Researcher: The target is a periplasmic protein from Campylobacter concisus.

Target sequence: MKKVLLFLAVIALNVSAVTSEEVEKSWDNMVNAMAEMRPVYTMKYANELRNQCLKGENCLACEKFIKIPIAAAGLAKFSDSKLGTKLLGMVESYANKIYDHGCHKIGCKAICDLAK

Starting nanobody, numbered sequentially: QVQLQESGGGLVQTGGSLRLSCKASGRTSNIRSMAWSRQAPGKQREFVASIGIESGRTYYSGSVKGRFTVSRDNAKETVYLQMNDLKPEDSAVYYCAARSVYRRGGTPYPYVYWGRGTQVTVSS

Structure prediction before any mutation:
């Protein structure tokens, strides 16, 4: 009886967890929104990646979030210079929180390695 | 991988009209949107208009809205900019841009191709 209840509780927690497939979809949606010049949707999907890291305890989401500036680099000098600045500012403003959560709370190796 | 060629620029009087064309060639299947930007001497390049490939959705800067119309002929992979009620402040080199997606290691990234530009001069 107790083992069955614990097993069901673990299954329920894992079902609610953010999956790598969901993270990849958010990244894909963000890139497509960038390419279609949809800044509101671009920011929506960037915010999804941030939340997937900080709330979903998913290391891939944390890694994708810190890579947003790489994707934004292709937007230079168009109407997207404002969007690129917004994306860089978002990543910079959350950098310490992403590091503390990703490395210290959930143990993401790639995030811990950012400190050298 | 994508080449863009603008055409249709020239000299026109205030109040006149011009139609610019941008033909895309090469690996055009990855293009998601096409856009027009312009740059006057001593000024920063500024956005003019864009059209999404899948959505057909258009966007215009406030300075050209109501006077310019962007459109696309998908069969020829050509984008047009119809410029009406032209003003001297519309004088610039007009650039076509193609916004595309490429994949590296299965992960998509955006990339922008630029044309060489076409001069538009609006006389008083």

Modeller: All structures and binding effects here are computed predictions, not measurements.

Researcher: Do A97Y and S100W, in the binder's CDR3, make the association less stable?

Modeller: Yes, it is predicted to be much less stable. A97 only grazes the target's F78, and S100 its A35. The variant has no reliable pose, perhaps because large rings don't fit where these small side chains sit. The starting design remains the current lead.

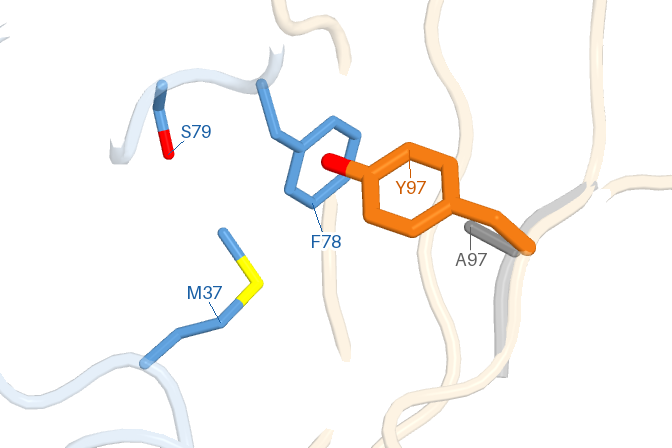
A97Y overlaid on the earlier pose near target M37, F78 and S79, with old side chains gray, new ones orange and target residues blue. Each close-up shows one of several predicted models, with close polar atoms joined by dashes; only those that persist from model to model count as bonds in the text.

Researcher: Could Y59G in CDR2, with V112Q in CDR3, strengthen binding?

Modeller: No, predicted binding falls sharply, so neither is kept. Y59 brushes the target's M37 and R38, and V112 its G74. Such light contacts don't explain why the variant finds no dependable placement.

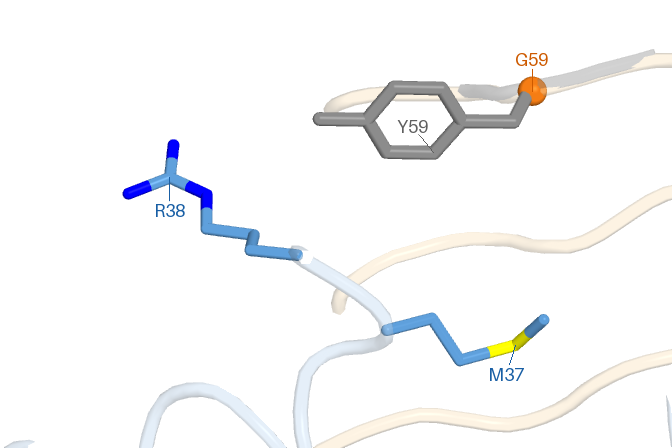
Y59G overlaid on the earlier pose, beside target M37 and R38.

Researcher: How would you classify R32Y in CDR1, combined with Y59E, R99K and P108E?

Modeller: As strongly affinity-reducing in the prediction, and we drop it. R32 rests on the target's A35 and E36, while R99 lies against its A35, M37 and F78 and forms a salt bridge with D80. P108 contacts target W27 and D28, where glutamate might be repelled. No clear pose emerges, and no single mutation can be blamed.

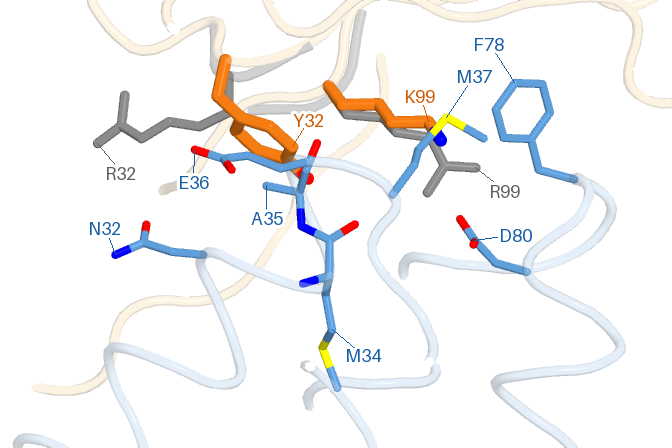
R99K and R32Y overlaid on the earlier pose, near target A35, E36, M37, F78 and D80.

Researcher: Suppose S33T, P108R and P110S were present. Would this be a poorer binder?

Modeller: Yes, a far poorer one is predicted, with no settled pose. S33 hydrogen-bonds to the backbone of target A35, and P110 sits against target V31, M34 and A71. Replacing both prolines may loosen CDR3, and serine offers that greasy patch little. The current lead stands.

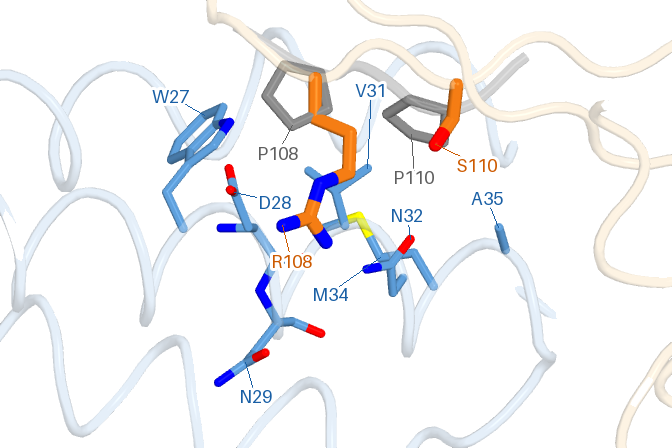
P110S and P108R overlaid on the earlier pose, near target W27, D28, V31 and M34.

Researcher: Do P108A and V112T damage binding?

Modeller: They don't; predicted binding improves, making this the current lead. A108 retains the backbone hydrogen bond to target W27 and now leans on V31 instead of W27 and D28. T112 reaches target F78, and the binder's R103 gains a salt bridge with D28. These gains apparently outweigh Y109 losing target A71 and P110 losing M34.

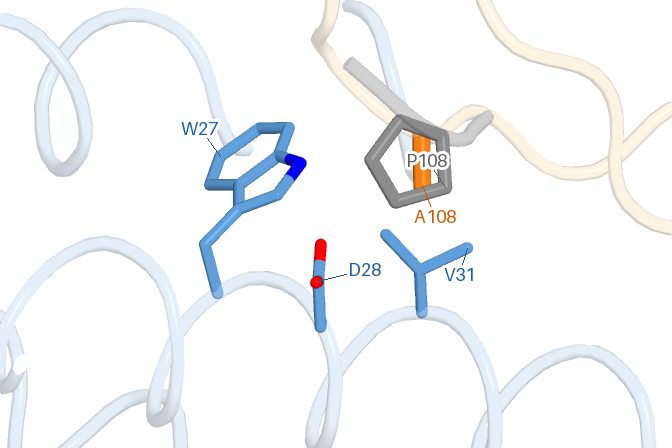
P108A beside target W27, D28 and V31.

Researcher: Do A98F and P110L destabilize the complex?

Modeller: Yes, the modelled association is less stable, so both are discarded. A98 skims target F78, whereas F98 finds no lasting contact. L110 keeps target V31 but trades A71 for A35. The binder's T107 and A108 gain hydrogen bonds to E24 and D28, so the contacts don't readily explain the decline.

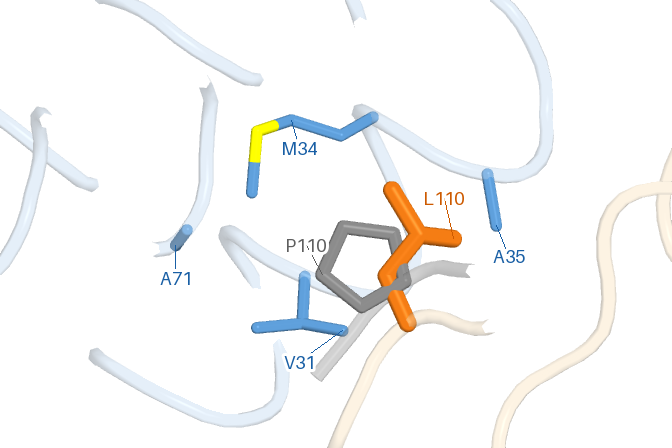
P110L among target V31, M34, A35 and A71.

Researcher: Could A35Q in CDR1, with A108K and Y111E, boost binding?

Modeller: Yes, a large boost is predicted, and this becomes the current lead. The binder's residue 35 shifts from target F78 to M37. K108 preserves the contacts with target W27 and V31, adds packing against D28 and hydrogen-bonds to N32. Lysine plausibly suits this spot, with a greasy stem and a charged tip near an acidic residue. Neither Y111 nor E111 holds a steady contact. The binder's R99 pairs with target D80, while V101 loses its packing on V31. The three mutations share the credit.

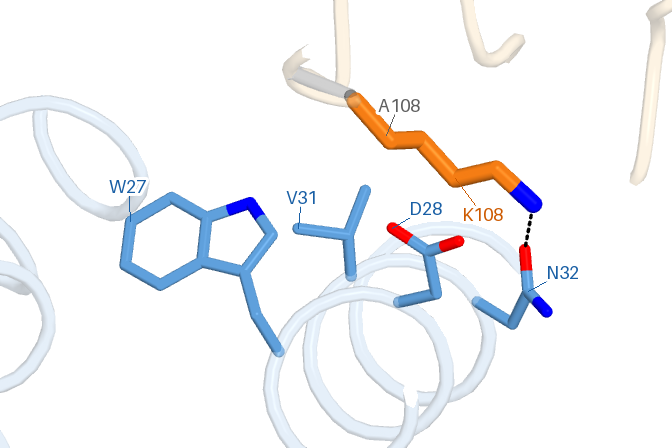
A108K beside target W27, D28, V31 and N32.

Researcher: The next step combines R103V, Y109W, P110F and T112G. Is it affinity-enhancing, affinity-reducing or neutral?

Modeller: Affinity-enhancing, by prediction, and we carry all four forward. W109 extends from target W27 to I70 and A71. Where P110 touches target V31 and A71, F110 covers M34, A35, G74, L75 and F78. The larger rings probably bury more of this nonpolar helical surface.

T112 has no steady contact by now, but G112 hydrogen-bonds through its backbone to target K77. The binder's E111 forms a salt bridge with that lysine, and framework W114 rests against it and bonds to its backbone. V103 gives up the salt bridge to D28.

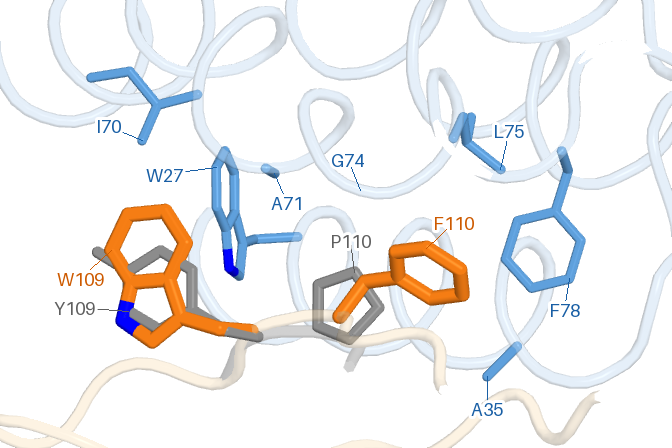
P110F and Y109W against target W27, A35, I70, A71, G74, L75 and F78.

Researcher: Suppose we add Q35I, F110W and G112S. Is the binder poorer?

Modeller: No, it is expected to be about as good, so the current lead stays. I35 touches target M37 and F78, as Q35 now does. W110 covers much of the same patch as F110 and bonds to the backbone of target A71. S112 swaps the K77 bond for packing on F78. CDR2 gains hydrogen bonds to target E36, but R32 loses that residue, and E111 and W114 lose their polar links to K77. The exchanges seem to cancel.

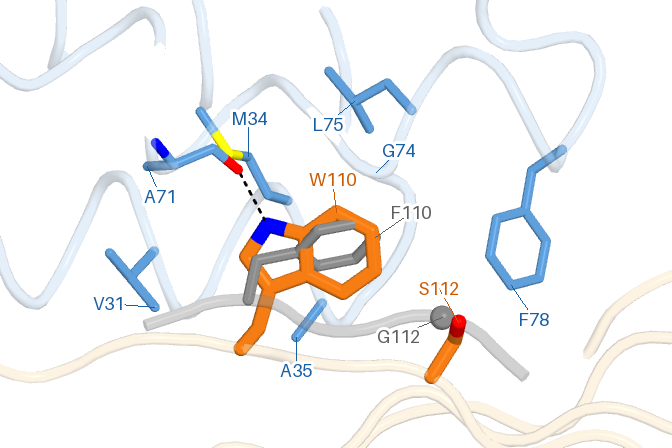
F110W and G112S near target V31, M34, A71, G74, L75 and F78.

Researcher: Do S50F and Y59A, both in CDR2, harm binding?

Modeller: They don't; predicted binding holds level, and neither is adopted. F50 adds target E36 to serine's M37 contact, and A59 grazes M37 just as tyrosine does. The binder's R57 gains contacts with E36 and R38, while R32 and S33 lose packing nearby. The Y59 ring appears dispensable, at least alongside F50.

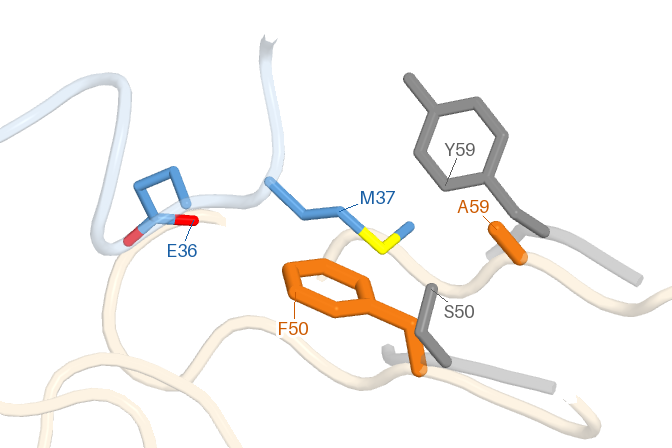
S50F and Y59A beside target E36 and M37.

Researcher: Do S33N, R57E, R99L and F110K make the association less stable?

Modeller: Yes, far less stable in the prediction, and they are set aside. E57 might relieve the like-charge encounter between R57 and target R38, but no trustworthy pose shows it. Leucine cannot make the hydrogen bond R99 now has to the backbone of target M34. Lysine at 110 would also bring a charge into a hydrophobic patch, a likely cost.

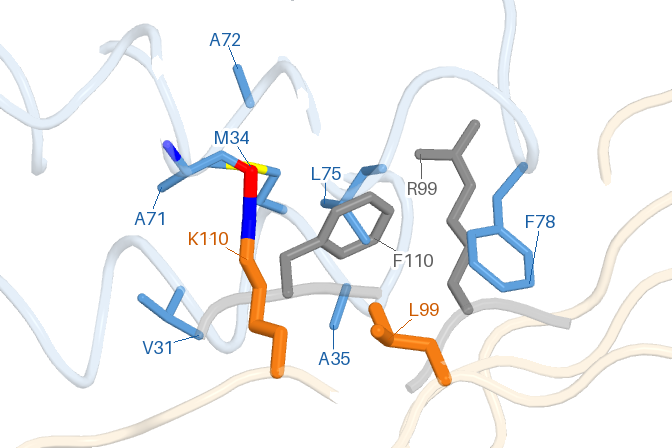
R99L and F110K near target M34, A35, L75 and F78.

Researcher: Could S50L, R99W, F110Y and E111V tighten binding?

Modeller: No, it likely weakens greatly, with no credible pose, so we keep the current lead. Valine cannot reproduce E111's salt bridge with target K77. W99 replaces a flexible, hydrogen-bonding arginine with a rigid ring, and Y110 may bury a hydroxyl. Their separate effects, and that of L50 beside target M37, are unknown.

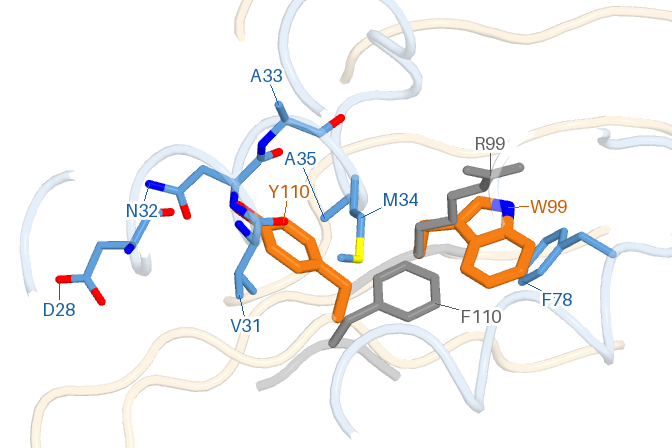
F110Y and R99W overlaid on the earlier pose, near target V31, M34, A35 and F78.

Researcher: How does the variant with V101L, K108E and G112Y classify?

Modeller: As strongly affinity-reducing in the prediction, so it goes no further. V101 only skirts target V31, N32 and A35. E108 would put a negative charge beside target D28, and Y112 adds bulk where glycine's backbone meets K77. Either might explain the lack of a convincing pose.

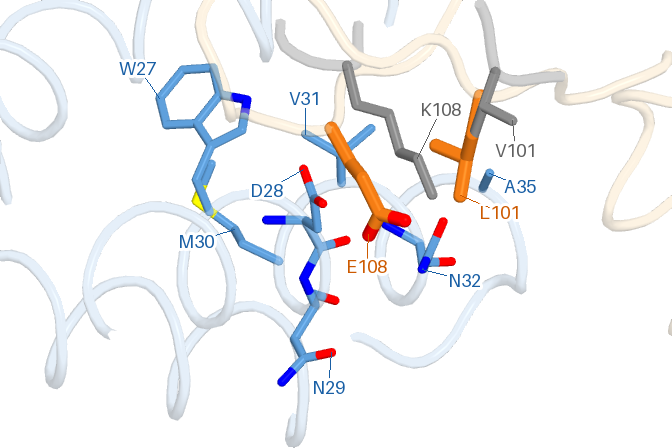
K108E and V101L overlaid on the earlier pose, near target W27, D28, V31, N32 and A35.

Researcher: Would the binder be poorer with R32L, A98V and W109L?

Modeller: Yes, a poorer one is predicted, and the current lead is unchanged. L32 keeps target A35 and E36 and adds N32, while V98, like alanine, hardly meets F78. L109 retains target A71 but loses W27 and I70, which suggests that leucine is too small to span the surface tryptophan covers.

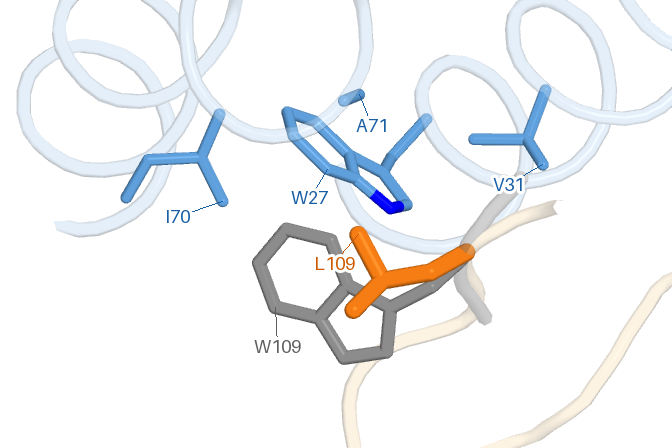
W109L near target W27, V31, I70 and A71.

Researcher: Do S33R, R57S and K108S damage binding?

Modeller: They do; predicted binding suffers badly, and none is retained. The pose is uncertain. Arginine may crowd the spot where S33 meets target A35, E36 and M37, and S108 probably cannot match lysine's reach across D28, V31 and N32. Removing R57's charge near target R38 doesn't rescue the combination.

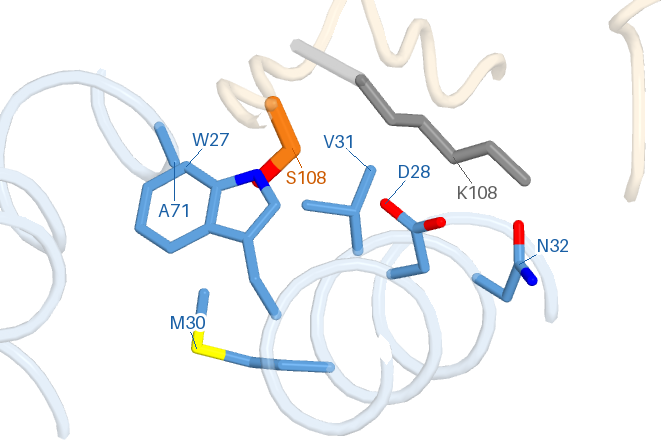
K108S overlaid on the earlier pose, near target W27, D28, V31 and N32.

Researcher: Do Y59L and K108T leave the complex less stable?

Modeller: Yes, the computed association is much less stable, so both are dropped. L59 stays marginal, near target E36 and M37. T108 hydrogen-bonds to target W27 and touches A71, but abandons D28, V31 and N32. CDR2 gains contacts with E36 and R38, while R32, S33 and Q35 lose packing. Since position 59 tolerates alanine in another variant, losing K108 is the likelier cause, though it isn't isolated.

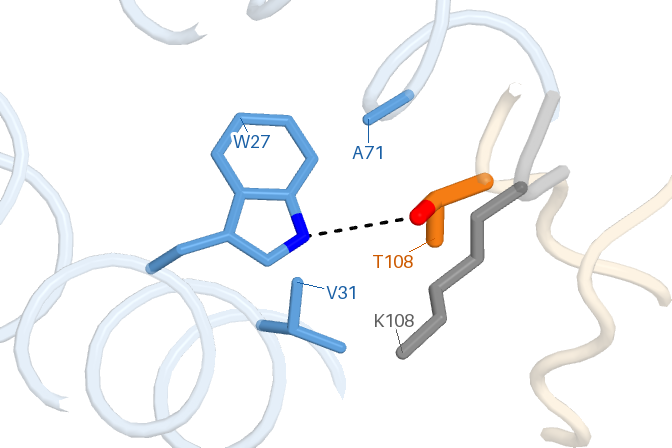
K108T near target W27, V31 and A71, with the earlier binder overlaid on the new pose.

Researcher: Could S33N, R57D, W109Y and G112K boost binding?

Modeller: No, a steep fall is predicted. D57 turns the like-charge encounter with target R38 into a salt bridge, and K112 trades the K77 bond for a salt bridge with D80. However, N33 loses the bond to target A35, Y109 merely brushes V31, and the binder's Q35, A97 and R99 all leave F78. The new charge pairs apparently cannot repay those losses.

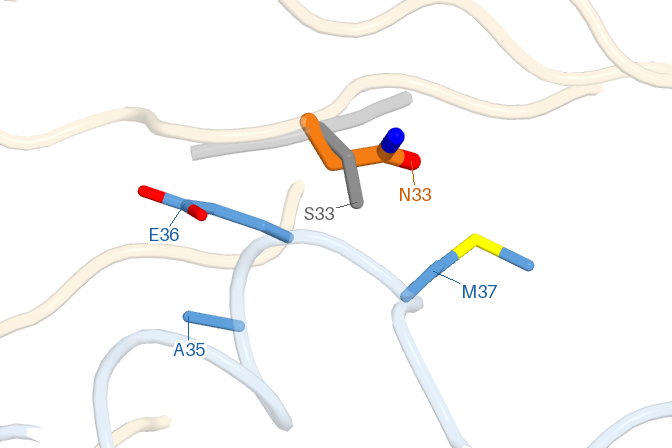
S33N beside target A35, E36 and M37.

Researcher: Which design is best overall?

Modeller: The one from step eight, predicted to bind far better than the start. It carries A35Q, R103V, P108K, Y109W, P110F, Y111E and V112G.

Final sequence: QVQLQESGGGLVQTGGSLRLSCKASGRTSNIRSMQWSRQAPGKQREFVASIGIESGRTYYSGSVKGRFTVSRDNAKETVYLQMNDLKPEDSAVYYCAARSVYVRGGTKWFEGYWGRGTQVTVSS

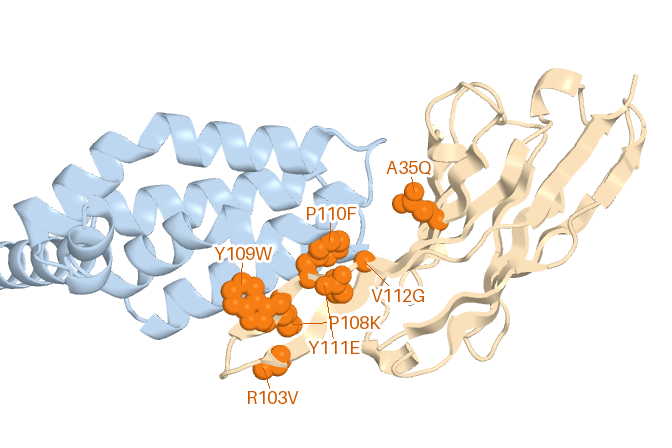
The final complex, with the target pale blue, the binder pale orange and side chains that differ from the start as orange spheres.

Researcher: What does this target want from a binder?

Modeller: The predictions favor large aromatics on its nonpolar helical face: tryptophan at binder position 109 against W27, I70 and A71, and phenylalanine or tryptophan at 110 against M34, G74, L75 and F78. Around them, they favor lysine at 108 reaching target D28 and N32, glutamate at 111 pairing with K77, and a small residue at 112. They also favor keeping the binder's S33 and R99, which bond to the target's backbone, and glutamine or isoleucine at 35 against M37 and F78.

They disfavor acidic residues at 108, smaller side chains at 109, polar ones at 110, bulk at 97, 98 or 112, and salt bridges gained at the expense of packing on target F78. Because every step combines mutations, each single-position preference remains an inference.